The target is large ribosomal subunit protein mL53 from Hyloidea.

Target sequence: MAAAKGMNVVLKSVRSISVRLCPLRPNVQSTREFLEVINIKKIRTTNTNCKIDVDVRHDNSEPVVDILFGDGERLVIKSENVTCKEMLAKLSAVCSTKDQQAKEKK

Starting minibinder sequence: SKEEKEEYKELYDEIYEIVEENGDDLKKYKKKLKKLKNKMDEDSAQELKDIVYDAAKELEEEGDEKYKERIHKLFELLYKVILLKPRLN

The predicted pose of the binder on its target:
């Protein structure tokens, strides 16, 4: 609830977001929260073409958030010890940089 | 849209089947689930999500190994509902 209210994330430059997690492994709460926040309508409507998927594992593998941008670059977060707010802040910062670069040619 | 409502129905049927197969342990959710079968809107998906999460947590808290696969399946369905919810209505 609070994380969704306090974050202005624009997904314009994001092509896809893939979340991998094992639900019963410790330290996956922040990854689940991240997924829930980026799926709220306010954020999803900033890019309706952004594909978001989830790979639910049962092999005790660590959680990973994998973000592919439209320019082909990737942001991979090993999210086990990263808070939801930290993940959203990092995503927002990279998105802002890329959105600004798209406006500036030459 | 029609594709999202069809996805809702498929997820609903899978969730209901797990609740039915777990009879006594999850019986309290059957009445709530029946009310959600044909609503297929964002609010109903939120209620469905809450039911699936609560059911998975209750089985996890019992700690019986026989529930392990059912708990995993419930969590898979949870995330599918999470992804579906904003596409409804």
């Amino acid at each position: 609830m609070a994380a969704a209210k306090g974050m202005n994330v624009v997904l314009k430059s994001v092509r896809s977001i893939s979340v991998r997690l094992c639900p019963l492994r410790p330290n996956v709460q922040s990854t689940r929260e991240f997924l829930e926040v980026i799926n709220i309508k306010k954020i999803r409507t900033t890019n309706t073409n952004c594909k978001i998927d989830v790979d639910v594992r049962h092999d005790n593998s660590e959680p990973v958030v994998d973000i592919l941008f439209g320019d082909g670059e990737r942001l991979v977060i090993k999210s086990e010890n990263v808070t939801c707010k930290e993940m959203l802040a990092k995503l927002s910062a990279v998105c802002s940089t890329k959105d600004q670069q798209a406006k500036e040619k030459k | 849209s029609k594709e999202e409502k069809e996805e809702y129905k498929e997820l609903y049927d899978e969730i209901y089947e797990i609740v039915e197969e777990n009879g006594d342990d999850l019986k309290k959710y059957k009445k709530k689930l029946k009310k959600l079968k044909n609503k297929m809107d964002e609010d109903s998906a939120q209620e469905l999500k809450d039911i699936v999460y609560d059911a998975a947590k209750e089985l996890e808290e019992e700690g019986d190994e026989k529930y392990k696969e059912r708990i995993h399946k419930l969590f898979e369905l949870l995330y599918k509902v999470i992804l579906l919810k904003p596409r409804l209505n």

Every structure and outcome here is a computed prediction, and none has been confirmed by experiment.

The binder's F75, in helix 3, rests against P23 and L24 of a target loop. Which direction does binding move with F75->K? Sharply downward, by prediction, so the starting design remains the current lead. The variant has no reliable placement on the target, probably because a charged lysine is a poor partner for two nonpolar residues.

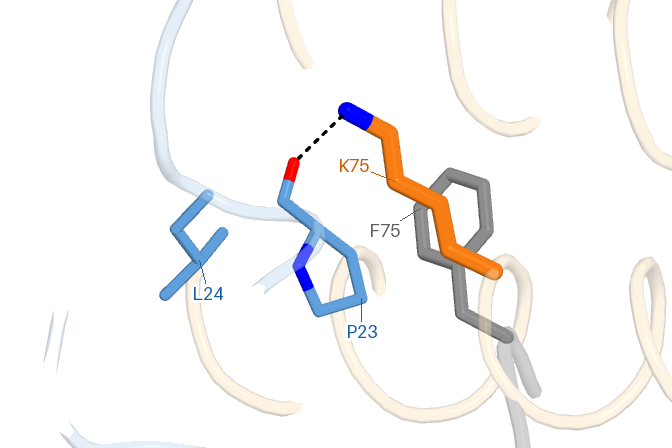
F75->K beside target P23 and L24, with the old side chain in gray, the new one in orange and target residues in blue. The close-ups each come from a single predicted structure, whose polar contacts are dashed; a bond that most other predictions lack is treated as absent in the text.

The binder's K34, in helix 1, has no lasting target contact, while its H72, in helix 3, touches target L24 and hydrogen-bonds to target H58. Would K34->E with H72->Y leave it binding any differently? Yes, it is predicted to bind more strongly, and this variant becomes the current lead. Y72 lies against target P23 and H58, and binder E76 stops packing against H58. The larger ring may cover this loop better, though the pair cannot show which mutation matters.

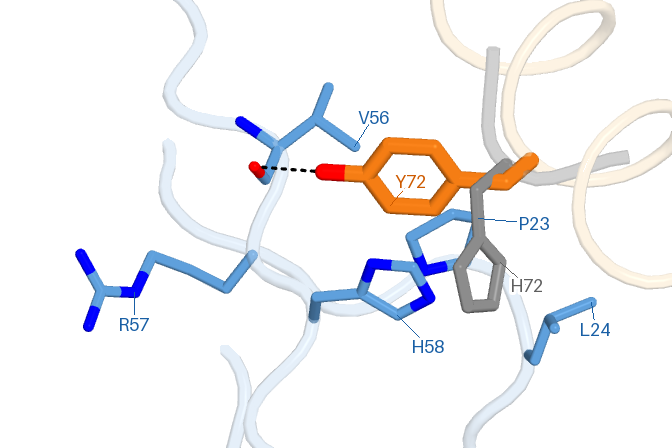
H72->Y with target P23, L24, V56, R57 and H58.

In helix 3, binder E69 makes no regular contact and L83 touches target I52. Make a call on E69->I with L83->M: keep, cut, or indifferent? Cut; predicted binding worsens. M83 reaches target V54 as well as I52, but binder P86 loses target R44. That trade may be unfavorable, or losing the charge at 69 may matter.

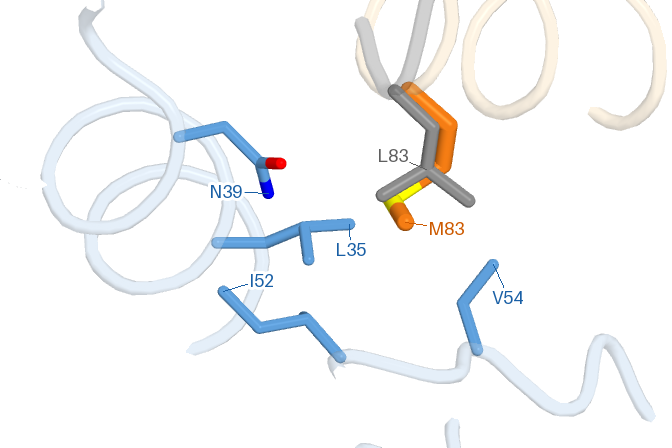
L83->M with target L35, N39, I52 and V54.

Binder E17 sits in helix 1, off the interface. Good or bad for binding: E17->D? Neither; the prediction hardly moves, and the current lead stays. D17 also stays clear of the target, which probably explains why a shorter acid makes so little difference.

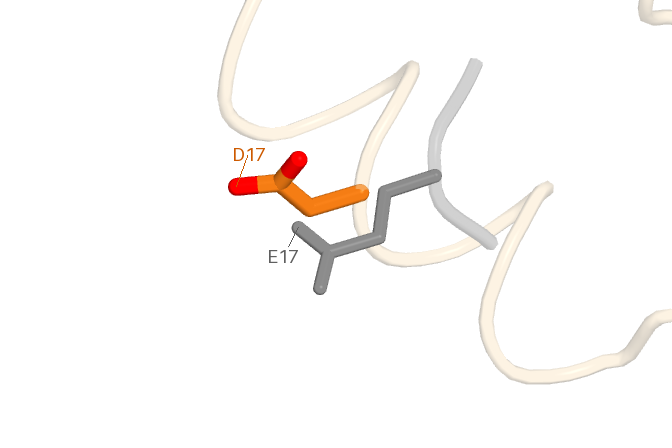
E17->D, with no target residue near enough to draw.

Binder K9 in helix 1 has no stable contact, E60 in helix 2 touches target L24, and Y79 in helix 3 nestles among target L21, R32, L35, V54 and V56. Where does binding go with K9->E, E60->I and Y79->F? Far downward in the prediction, and the variant is dropped. No dependable complex emerges, so the contacts cannot say which mutation is responsible.

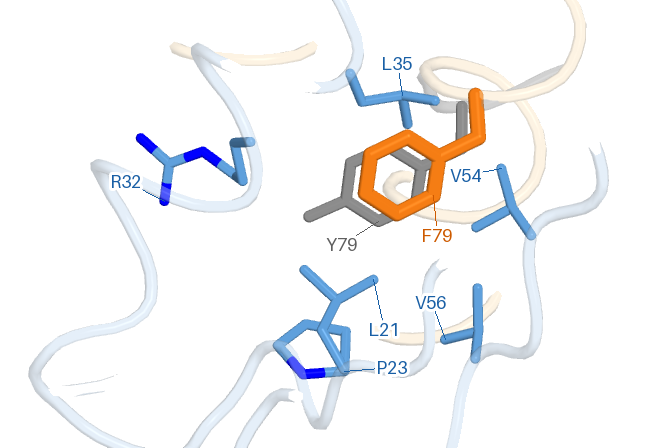
Y79->F with target L21, P23, R32, L35, V54 and V56.

In helix 3, binder L78 grazes target R32 and L83 meets target I52. Would L78->R with L83->F change how the binder holds on? Yes, it is expected to bind more weakly, so both leucines stay. The variant's position on the target is uncertain. Repulsion between the two arginines and crowding by the new ring are both plausible, but neither is tested alone.

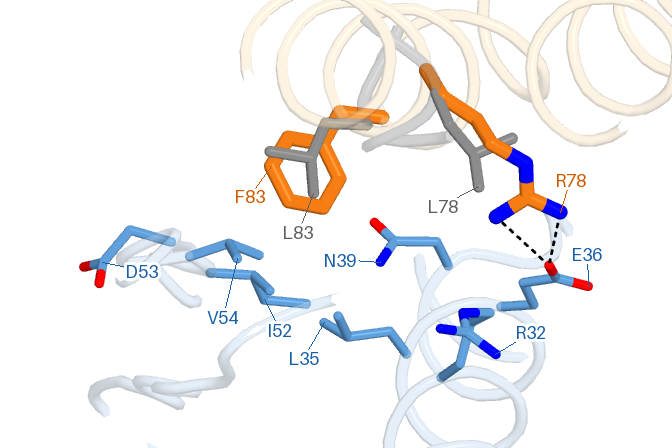
L83->F and L78->R with target R32, L35, E36, N39, I52, D53 and V54.

Binder I51 in helix 2 lies off the interface, I71 in helix 3 touches target L24, and Y79 occupies the patch formed by target L21, R32, L35, V54 and V56. Keep, cut, or indifferent: I51->L, I71->M and Y79->F? Keep; modelled binding improves, and all three enter the current lead. L51 remains out of contact, while M71 and F79 retain the same partners. The largely nonpolar patch may prefer a ring without a hydroxyl. Y79->F also belongs to an earlier losing variant, a reminder that a group's result is no verdict on each member.

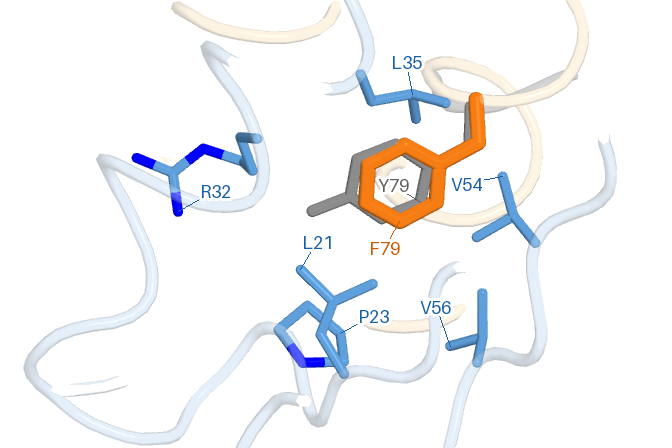
Y79->F among target L21, P23, R32, L35, V54 and V56.

Binder E42 in helix 2 forms a salt bridge with target K41, M71 touches target L24, and F79 fills the nonpolar patch. Are E42->K, M71->N and F79->Y good or bad together? Very bad for predicted binding, and none is kept. The salt bridge disappears, N71 only brushes L24, and binder P86 and L88 lose their hold on K41. Y79 gains a hydrogen bond to target R32, but like charges near K41 and added polarity at nonpolar sites may outweigh it.

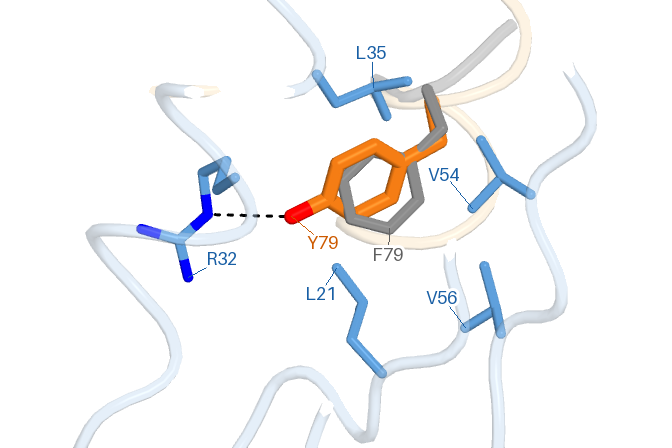
F79->Y with target L21, R32, L35, V54 and V56.

Along helix 3, binder Y72 covers target P23, L24 and H58, L83 skims target L35, N39, I52 and V54, and P86 meets target N39, K41 and R44. Which way does binding move with Y72->I, L83->D and P86->V? Steeply downward, as computed, and the current lead stands. No trustworthy binding arrangement is found. An acid among mostly nonpolar neighbors is one suspect, though losing either ring could also hurt.

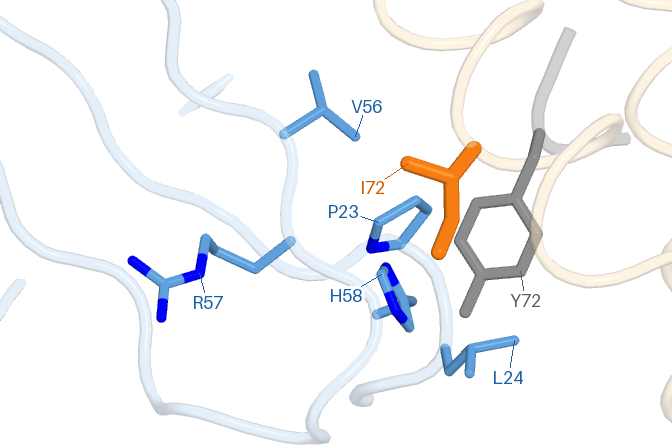
Y72->I with target P23, L24, V56, R57 and H58.

Binder K49 in helix 2 makes a salt bridge with target E36, and F75 leans on target P23 and L24. Would K49->F with F75->I bind any differently from the current lead? Yes, much more weakly by prediction, so the pair is discarded. F49 touches target R32 instead, and I75 still reaches the loop, but the binder shifts and its E42 loses the bridge to target K41. The charge pair, the ring at 75, or both may help hold the helices in register.

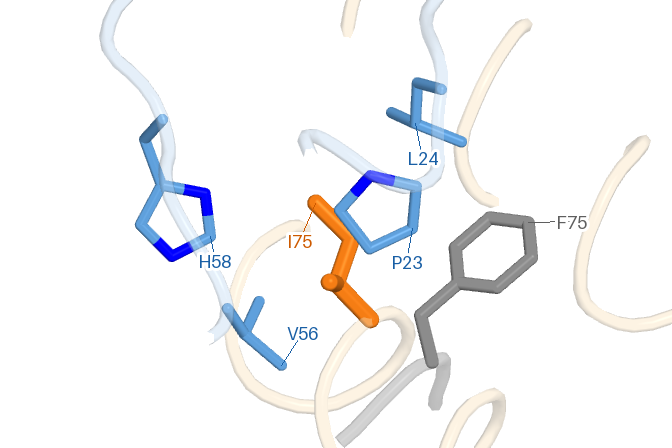
F75->I with target P23, L24, V56 and H58.

Binder F79 contacts target L21, R32, L35, V54 and V56. What is your call on F79->Y alone: keep, cut, or indifferent? Cut; predicted binding worsens greatly. Y79 has the same neighbors, while binder E60 gains target L24 and P86 loses target K41. These changes hardly explain so large a drop, but the hydroxyl is the only chemical difference, and burying it in a mostly nonpolar site is probably costly.

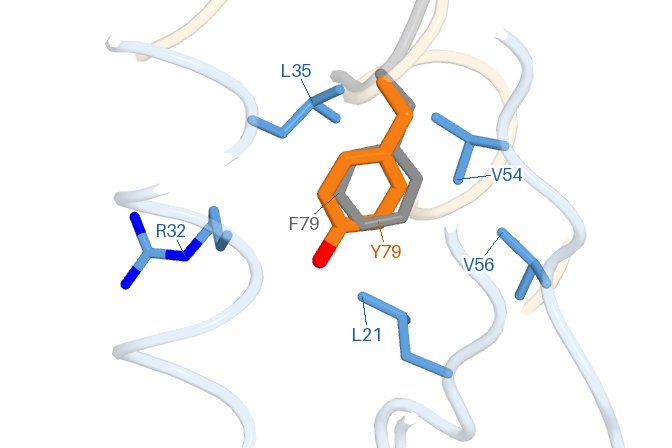
F79->Y beside target L21, R32, L35, V54 and V56.

Binder K49 pairs with target E36, F79 sits in the nonpolar patch, and L83 lightly touches its edge. Good or bad for binding: K49->N, F79->W and L83->H? Bad, by a wide predicted margin, and the current lead is unchanged. The variant cannot be placed with any certainty. A lost charge pair, an oversized ring and a more polar residue at 83 could each contribute.

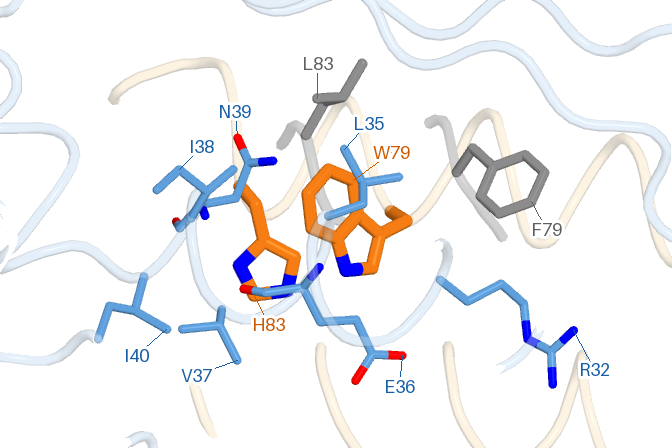
F79->W and L83->H laid onto the earlier design's pose, with target R32, L35, E36, V37, I38, N39 and I40.

Binder M71 touches target L24, while L78 now has no consistent contact. In which direction do M71->I and L78->M take binding? Upward, in the prediction, making this the current lead. I71 keeps L24, and M78 just reaches target R32. Binder E60 also picks up L24 as F75 lets go of it. Packing around that leucine may improve, but neither mutation can take the credit alone.

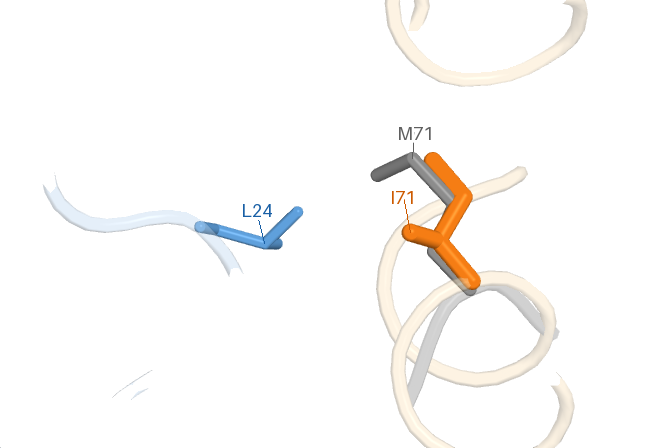
M71->I with target L24.

Binder K57, in helix 2, has no regular partner on the target. Would K57->E make any difference to binding? No, essentially none is predicted, and the mutation is not carried forward. E57 has no partner either, so the reversed charge probably lies too far away to matter.

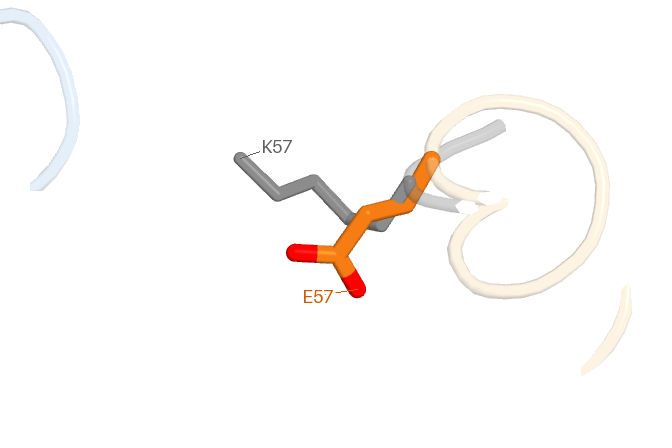
K57->E, with no target residue close enough to show.

Binder Y72 touches target P23, L24 and H58, F75 touches P23, and F79 holds the nonpolar patch. Keep, cut, or indifferent: Y72->K, F75->Y and F79->M? Cut; computed binding is far worse. K72 misses P23, M79 misses target L35, and binder E60 and I71 both lose L24. Y75 gains L24 and binder E76 hydrogen-bonds to H58, but these gains may not make up for replacing two rings with flexible chains.

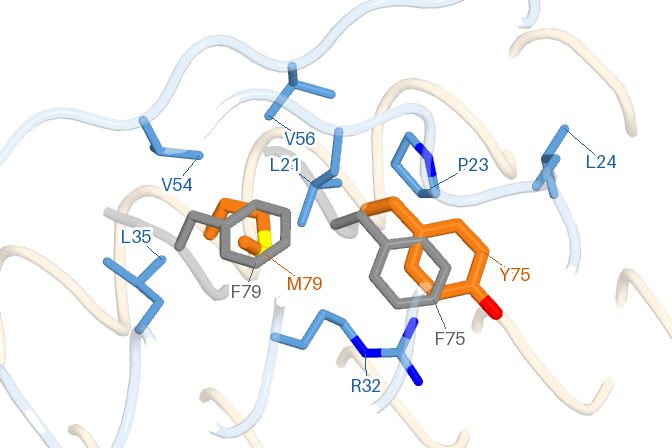
F79->M and F75->Y with target L21, P23, L24, R32, L35, V54 and V56.

Binder Y53, in helix 2, hydrogen-bonds to target R32. Is Y53->F good or bad for binding? Good, according to the prediction, and it joins the current lead. F53 packs against R32 in place of the hydrogen bond. An arginine offers a flat charged group and a hydrocarbon stem, and resting a ring on it may be worth more than a bond that water can also supply.

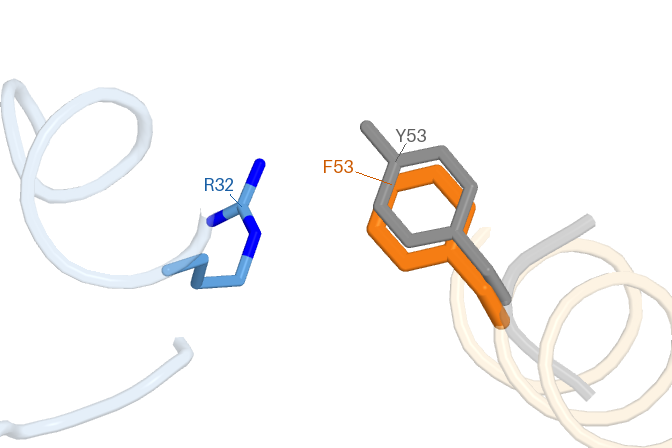
Y53->F with target R32.

With F53 in place, binder F79 still touches target L21, R32, L35, V54 and V56. Which way does binding move with F79->Y now? Far downward in the prediction, so F79 stays. Y79 retains only L35 and V54, while binder I82 loses target N39 and P86 loses target K41. The hydroxyl seems to keep the ring from settling into the patch.

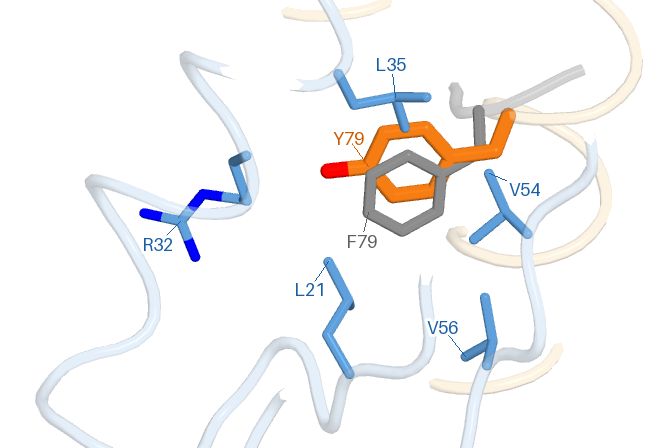
F79->Y shown with target L21, R32, L35, V54 and V56.

Binder Y72 spans target P23, L24 and H58. Would Y72->H leave binding any different? Yes, it is predicted to be weaker, and Y72 stays. H72 touches only H58, and a new hydrogen bond from binder E76 to that histidine does not appear to compensate. This single mutation supports the idea that tyrosine's broader reach over the loop is useful.

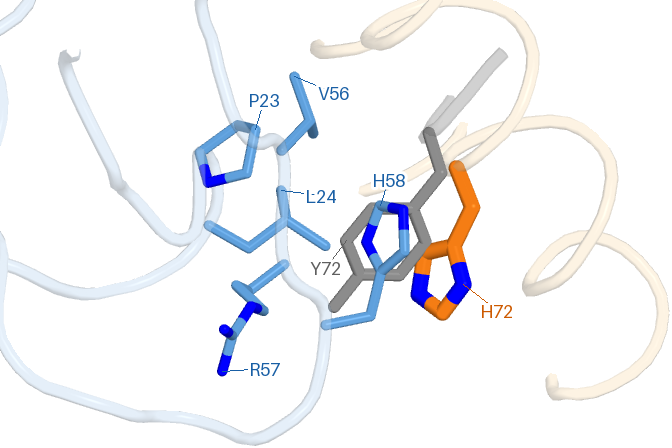
Y72->H with target P23, L24, V56, R57 and H58.

The best design overall carries K34->E, I51->L, Y53->F, H72->Y, L78->M and Y79->F, with position 71 back at its original isoleucine. Its interface is confidently modelled, and it is predicted to bind far better than the start.

Final sequence: SKEEKEEYKELYDEIYEIVEENGDDLKKYKKKLEKLKNKMDEDSAQELKDLVFDAAKELEEEGDEKYKERIYKLFELMFKVILLKPRLN

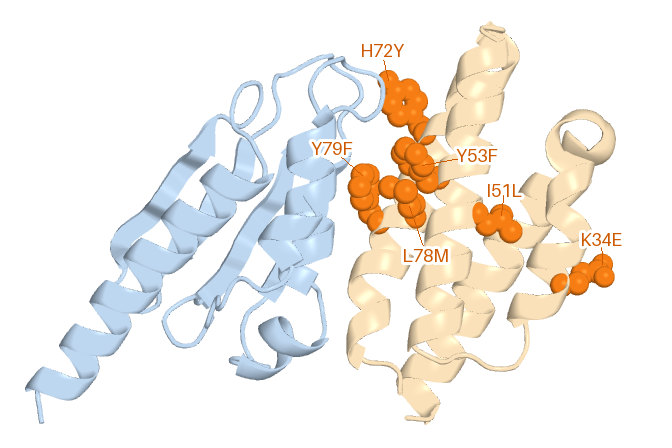
The whole final complex, with the target in pale blue, the binder in pale orange and side chains that differ from the start as orange spheres.

The predictions favor a binder whose helix 3 presents a largely nonpolar face to this target. The clearest preference is for phenylalanine at binder position 79, against target L21, R32, L35, V54 and V56. For target P23, L24 and H58, tyrosine is favored over histidine at binder position 72, flanked by I71 and F75. Farther along, binder I82 meets target E36 and N39, L83 meets I52, and P86 meets N39, K41 and R44, while the backbone of binder L88 hydrogen-bonds to K41.

From helix 2, the predictions favor phenylalanine at 53 against target R32. They also favor designs that retain the salt bridges from binder E42 to target K41 and from binder K49 to target E36, although those positions, like 83 and 86, change only alongside others. The mutations at binder positions 17 and 57, off the interface, offer nothing. The choices most clearly to avoid are tyrosine's hydroxyl at 79 and lysine's charge at 75, both of which bring polarity to mostly nonpolar parts of the target.